Scientist: How does an antibody grip a helical surface where exposed hydrophobic groups lie among acidic and basic side chains? That is the problem posed by our target, a flowering-plant protein containing the pentacotripeptide-repeat region of PRORP.

The target: MNRRGIPGEPDSYILLIKSYLSKGEPADAKTALDSMIEGGHIPESSLFRSVIESLFEDGRVQTASRVMKSMVEKGVMENMDLVAKILEALFMRGHVEEALGRIDLLMQSGCALQFDSLLSVLAEKGKTIAALKLLDFALREIAV

The starting Fv: VH: QVQLVQSGAEVKKPGSSVKVSCKASGYTSRYSAIHWVRQAPGQGLEWIGYIIPYFGFTEYNQKFKDKATITADESTNTAYMELSSLRSEDTAVYYCARGFDGLAYWGQGTLVTVSS VL: DIQMTQSPSTLSASVGDRVTITCSASSSVEDVHWYQQKPGKAPKLLIYTTDKLYSGVPARFSGSGSGTEFTLTISSLQPDDFATYYCHQSSSLPLTFGQGTKVEVK

This is the structural model for those sequences.
């Protein structure tokens, strides 16, 4: 069965998002994705991944982080390899508050996190006290 | 209601130090940062650094890393900034502020005057 | 460090004028935030993440731009809008502000 989406239907948003991504326009793809969500449609994990990857590769780490936040808030719990890369990049750029907020959201949503990579990044940046505090936080949250 | 209330104005002699406080209320995220921003008379805004009180994590503008020490007491929701070895060039209004995507909440500012 | 340069430094305008303030970054940033400041007062957030109006900000304010060039526009200047405006980047540490643009009565 071959169907075409009408403007405002999920298929119309998906087609538009994929068109922007194919043109190397991840910011416009993100805007269209936001409109899809505001229209009451939940993107599949593969669509979220495509937008997040394109934003991340374009150097838009905080924008990718905002899309990741929306993904988790909508109950899409896949793409954890990409989530880990975004968290690492946030820490490397010094966006520690944002990274911790995302970690908190992920833990409250029941997502499993691997802290060893994140601790390595913090140690590499000379943030040893922050790395020890993050480890302490992770141990307290897990023990609960 | 999110509020940031700062300590009162200070008049200091060169070579002394000052500690400015910023008491936060109405905010529920324990991972939120408190930023410090200065404004010299007739000048623009300069970012000094921030603290995430829950972790004791700080970041500094390299320009201020030997001038300012940012601390916090999580139990009282209060951040502090200590300025050392004060000079006349340190005369400014010092603000604390909070926000992720833009600094949405600001303290009223603390004037620190260093008299020569 | 990413330097943010505003233009113009001072702007004389009348009520009803369209006002445009530009902010240039020395290297690409993801977004810019805009603040209004009146004498003796703390800055107020107007625009966050380039084009989003902060709660309670009048619709005559708008933001746009990408990469290294960003603008704040006031579509029809009101008496309350005579103030100094700052742009701000938070994509890279240290966080940096533009030097400010004073909008004053003509």

Colleague: It needs to cover those groups without stranding charges. Every structure and outcome here is computed, not measured. Numbering is sequential along each chain; binder residues are marked heavy or light, and unmarked residues are the target's.

Scientist: Heavy F57 in CDR-H2 rests on V96, and heavy F100 in CDR-H3 on E97 and E98. Does heavy F57W/F100K improve binding, or is it a liability?

Colleague: It improves predicted binding and becomes the baseline. The tryptophan covers F91, V96 and A130, while the lysine only grazes E97, and heavy D101 loses its salt bridge to R66. Broader hydrophobic coverage may help, but neither substitution can be credited alone.

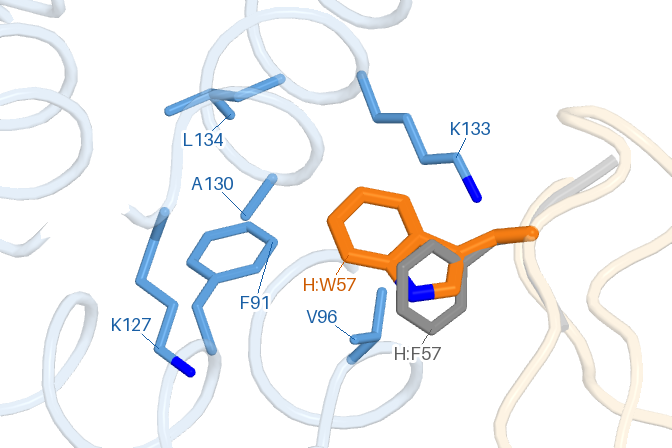
Heavy F57W near F91, V96 and A130, with the old side chain gray, the new one orange and target residues blue. Here and below, any dashes link polar atoms that lie close in one sampled model; the text follows the consensus of the predictions, so the two can differ.

Scientist: Light S91 in CDR-L3 hydrogen-bonds to H95 through its backbone. Will the target be bound less tightly after light S91T?

Colleague: No, about equally tightly in the model, so the baseline stays. Threonine keeps that bond, presumably because it needs no particular side chain.

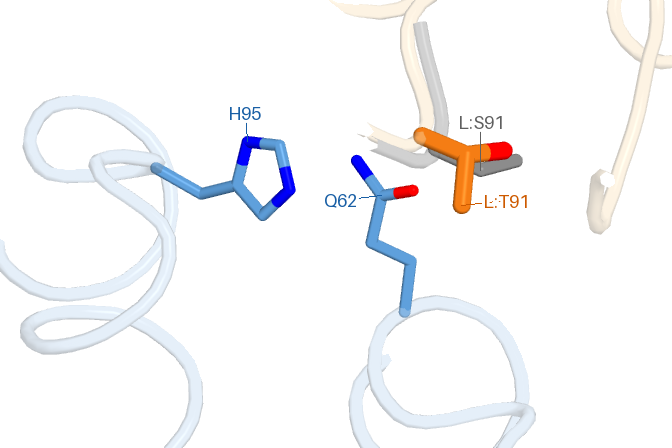
Light S91T beside Q62 and H95.

Scientist: Heavy W57 lies against F91, V96 and A130. Is heavy W57Y a stronger or weaker binder than the baseline?

Colleague: Stronger, by prediction, and it is carried forward. Tyrosine contacts V96, L122, K127 and A130 and hydrogen-bonds to K125, while heavy T58 gains hydrogen bonds to K127. A ring with a polar tip seems to suit this hydrophobic patch bordered by lysines.

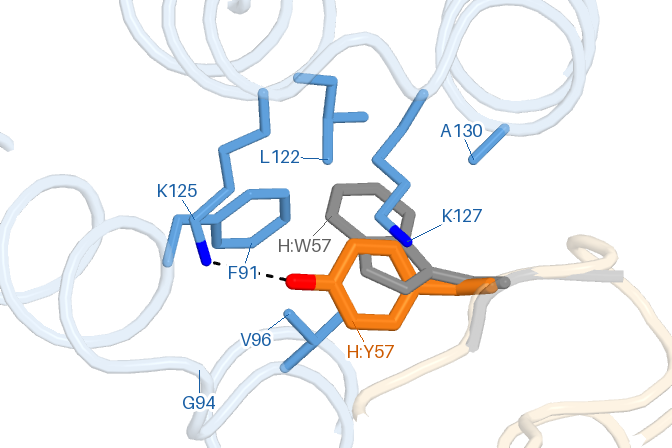
Heavy W57Y near V96, L122, K125 and K127, with the old binder overlaid on the new pose.

Scientist: Heavy Y31 in CDR-H1 touches L100, D104 and F137; heavy F55 in CDR-H2 touches L100, K133 and L134. With heavy Y31F/F55L, does the binder hold on any differently?

Colleague: Not really; the computed hold is similar, and neither is kept. Phenylalanine retains the tyrosine's partners, and leucine meets A130, K133 and L134. Both probably preserve enough nonpolar contact.

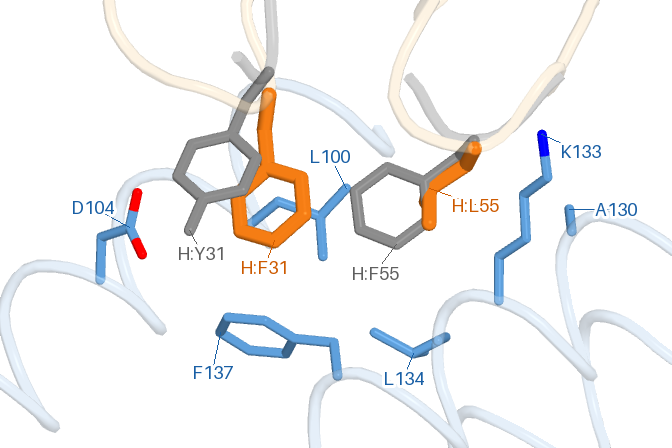
Heavy Y31F/F55L among L100, D104, K133, L134 and F137.

Scientist: In the same loop as heavy F55, heavy E59 touches G94 and forms a salt bridge with K125. Might heavy F55W/E59Y bind more poorly?

Colleague: Yes, poorer binding is expected. Tryptophan trades L134 for F137, and the new tyrosine keeps G94 but loses the salt bridge. Heavy Y57 also loses L122, K125 and A130. Disruption around K125 is a plausible cause, though either substitution could contribute.

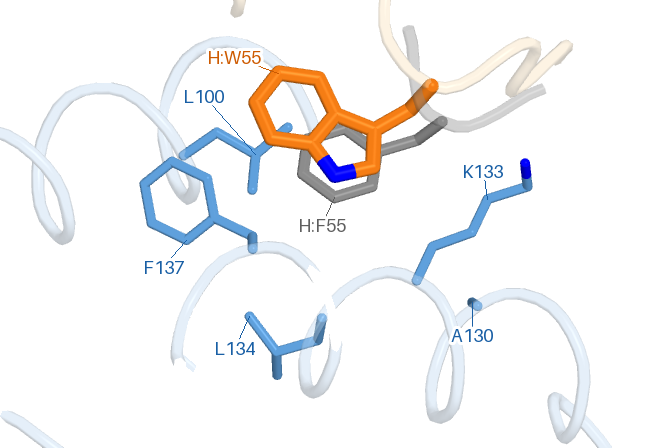
Heavy F55W near L100, K133, L134 and F137.

Scientist: Heavy A33 in CDR-H1 sits against E97 and hydrogen-bonds to it through the backbone; heavy F55 again starts on L100, K133 and L134. How should heavy A33D/F55Y rank against the baseline?

Colleague: Far below it in predicted binding. Aspartate still touches E97, but the hydrogen bond is gone. Tyrosine meets L100, K133 and F137, its backbone bonding to K133. Repulsion between neighboring carboxylates is my suspicion, although the aspartate is not examined alone.

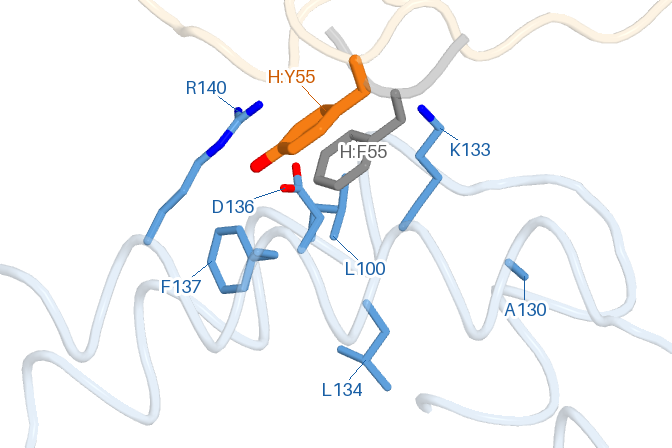
Heavy F55Y with L100, K133, L134 and F137.

Scientist: Light T49 in CDR-L2 just brushes R66. Does light T49Y help binding or hinder it?

Colleague: Neither; it is predicted to be neutral, so threonine stays. The ring settles against R66, but that added contact apparently brings little.

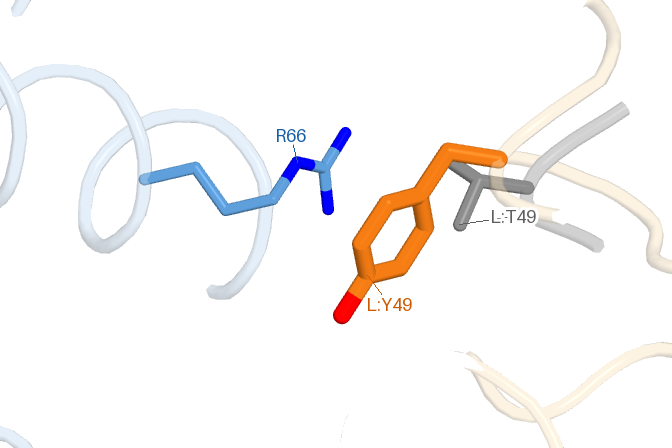
Light T49Y beside R66.

Scientist: Light E30 in CDR-L1 lies against R60 and Q62, hydrogen-bonding to the backbones of V61, Q62 and T63 and the T63 side chain. Will the target be held less tightly after light E30Y?

Colleague: Yes, less tightly, the model says. Tyrosine hydrogen-bonds to the target's K30 and touches T63 and R66, but the old network disappears. A carboxylate probably suits the exposed backbone amides at this helix's start better than a phenol does.

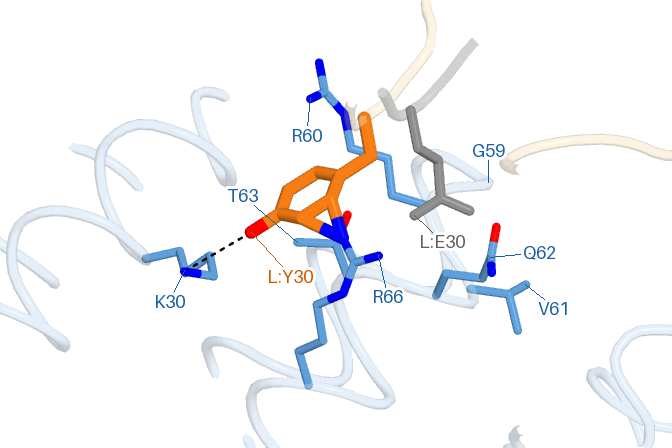
Light E30Y near the target's K30, V61, Q62, T63 and R66.

Scientist: Light L95 in CDR-L3 has no lasting partner, while heavy Y31 meets L100, D104 and F137. Is the design with heavy Y31F/light L95W stronger or weaker?

Colleague: Neither; modelled binding is on par, leaving the baseline unchanged. Phenylalanine keeps the same neighbors, tryptophan reaches H95 and heavy R30 pairs with D104, but light L93 leaves G94. The gains and loss may cancel.

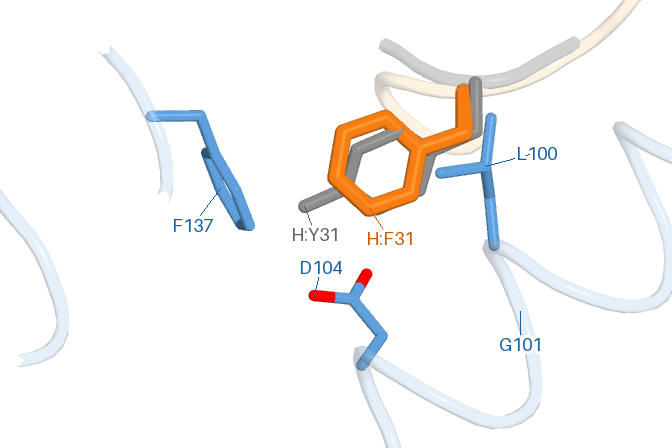
Heavy Y31F near L100, D104 and F137.

Scientist: Heavy Y50 in CDR-H2 hydrogen-bonds to the G94 backbone. If we swap in heavy Y50D, does the grip change?

Colleague: Yes, it loosens in the prediction. Aspartate finds no stable partner, and heavy F55 slips off K133 and L134 toward R140. The short side chain probably cannot reach G94, letting the loop shift.

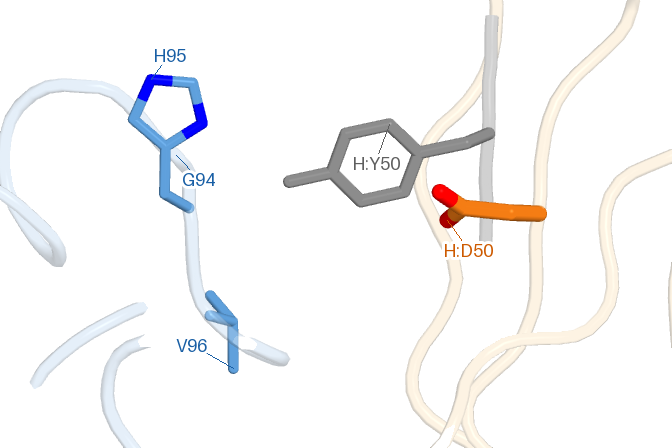
Heavy Y50D with G94, H95 and V96.

Scientist: Light D31 in CDR-L1 forms a salt bridge with R66. Might light D31H be expected to bind more poorly?

Colleague: Yes, weaker binding is expected. Histidine still hydrogen-bonds to R66, but being mostly neutral, it likely cannot replace the charge attraction.

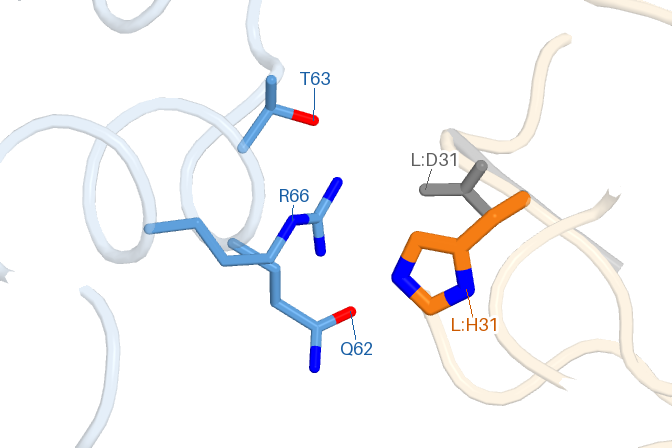
Light D31H near Q62, T63 and R66.

Scientist: Heavy G99 in CDR-H3 hardly reaches E97, and heavy Y31 spans L100, D104 and F137. Where does heavy Y31N/G99K rank?

Colleague: Level with the baseline in computed binding, so it is not adopted. Asparagine touches L100 and hydrogen-bonds to its backbone, while lysine only skims Q62 and E97. The new bond may offset the lost ring contacts.

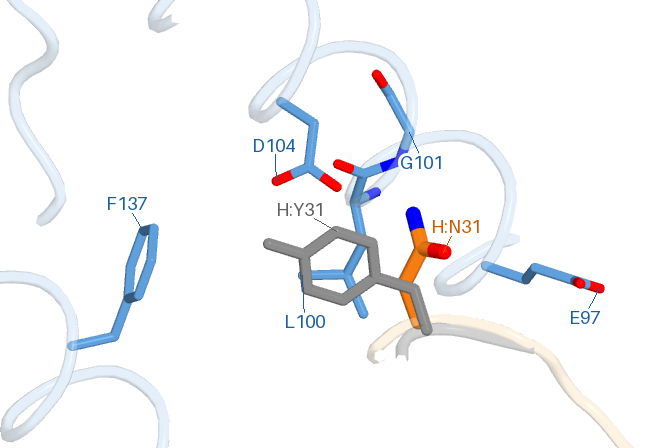
Heavy Y31N among E97, L100, D104 and F137.

Scientist: Heavy I52 in CDR-H2 nestles against V96, E97 and L100. Is heavy I52Y an improvement or a liability?

Colleague: A large predicted liability. No reliable bound structure emerges, so contacts cannot explain it. Perhaps the ring is too bulky for the space isoleucine fills.

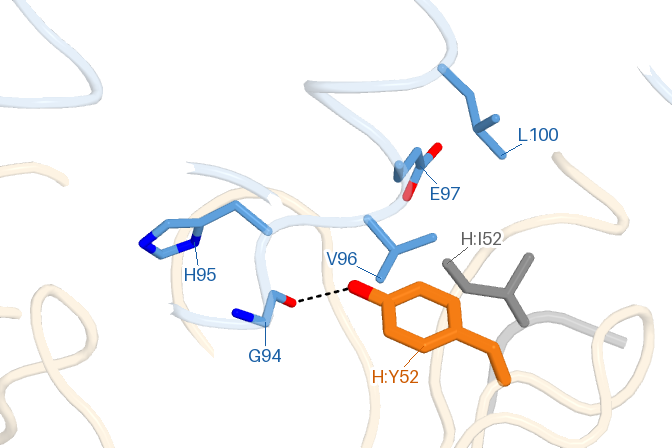
Heavy I52Y with V96, E97 and L100.

Scientist: Heavy Y31 still covers L100, D104 and F137, and heavy E59 touches G94 and pairs with K125. Will the target be bound less tightly after heavy Y31R/E59K?

Colleague: Yes, far less tightly, by prediction. Arginine keeps L100 and forms salt bridges with D104 and E141, but lysine makes no persistent contact, and heavy Y57 loses L122, K125 and A130. Both designs replacing heavy E59 share those losses, which implicates the missing acid without isolating it. A positive charge near K125 may add repulsion.

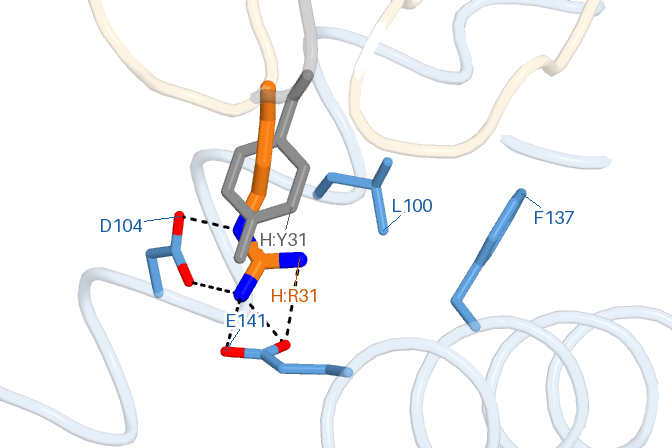
Heavy Y31R near L100, D104, F137 and E141.

Scientist: Which design comes out best overall?

Colleague: The one carrying heavy F57Y/F100K relative to the start. It is predicted to bind far better than the starting Fv, with a confidently modelled interface.

Its sequence: VH: QVQLVQSGAEVKKPGSSVKVSCKASGYTSRYSAIHWVRQAPGQGLEWIGYIIPYFGYTEYNQKFKDKATITADESTNTAYMELSSLRSEDTAVYYCARGKDGLAYWGQGTLVTVSS VL: DIQMTQSPSTLSASVGDRVTITCSASSSVEDVHWYQQKPGKAPKLLIYTTDKLYSGVPARFSGSGSGTEFTLTISSLQPDDFATYYCHQSSSLPLTFGQGTKVEVK

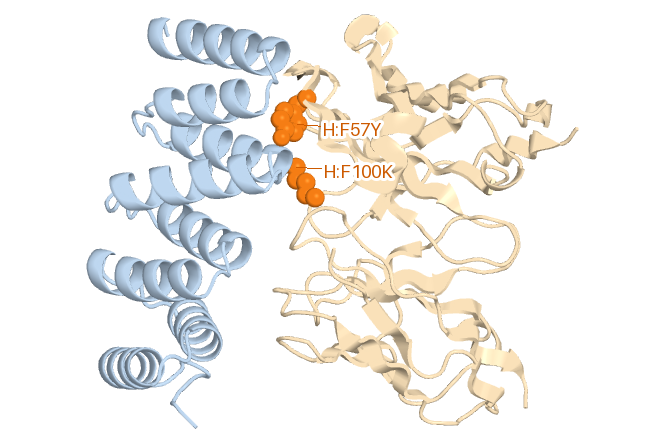
The whole final complex, target pale blue and binder pale orange, with heavy F57Y/F100K as orange spheres.

Scientist: So what does this target want from a binder?

Colleague: The predictions favor an interface built around CDR-H2. Tyrosine at heavy 57 combines hydrophobic contact with a bond to K125, and an acid at heavy 59 appears to support it. Heavy 52 favors isoleucine over tyrosine, heavy 50 a tyrosine reaching G94, and heavy 55 seems content with phenylalanine or leucine. Acids are favored at light 30, for the helix backbone, and light 31, for R66.

Heavy 31 is more forgiving, accepting phenylalanine or asparagine in paired substitutions, and extra rings at light 49 or light 95 bring no evident gain. The predictions argue against bulk at heavy 52 and against removing those light-chain acids. Less certainly, they warn against facing like charges, such as an acid at heavy 33 beside E97 or a base at heavy 59 beside K125.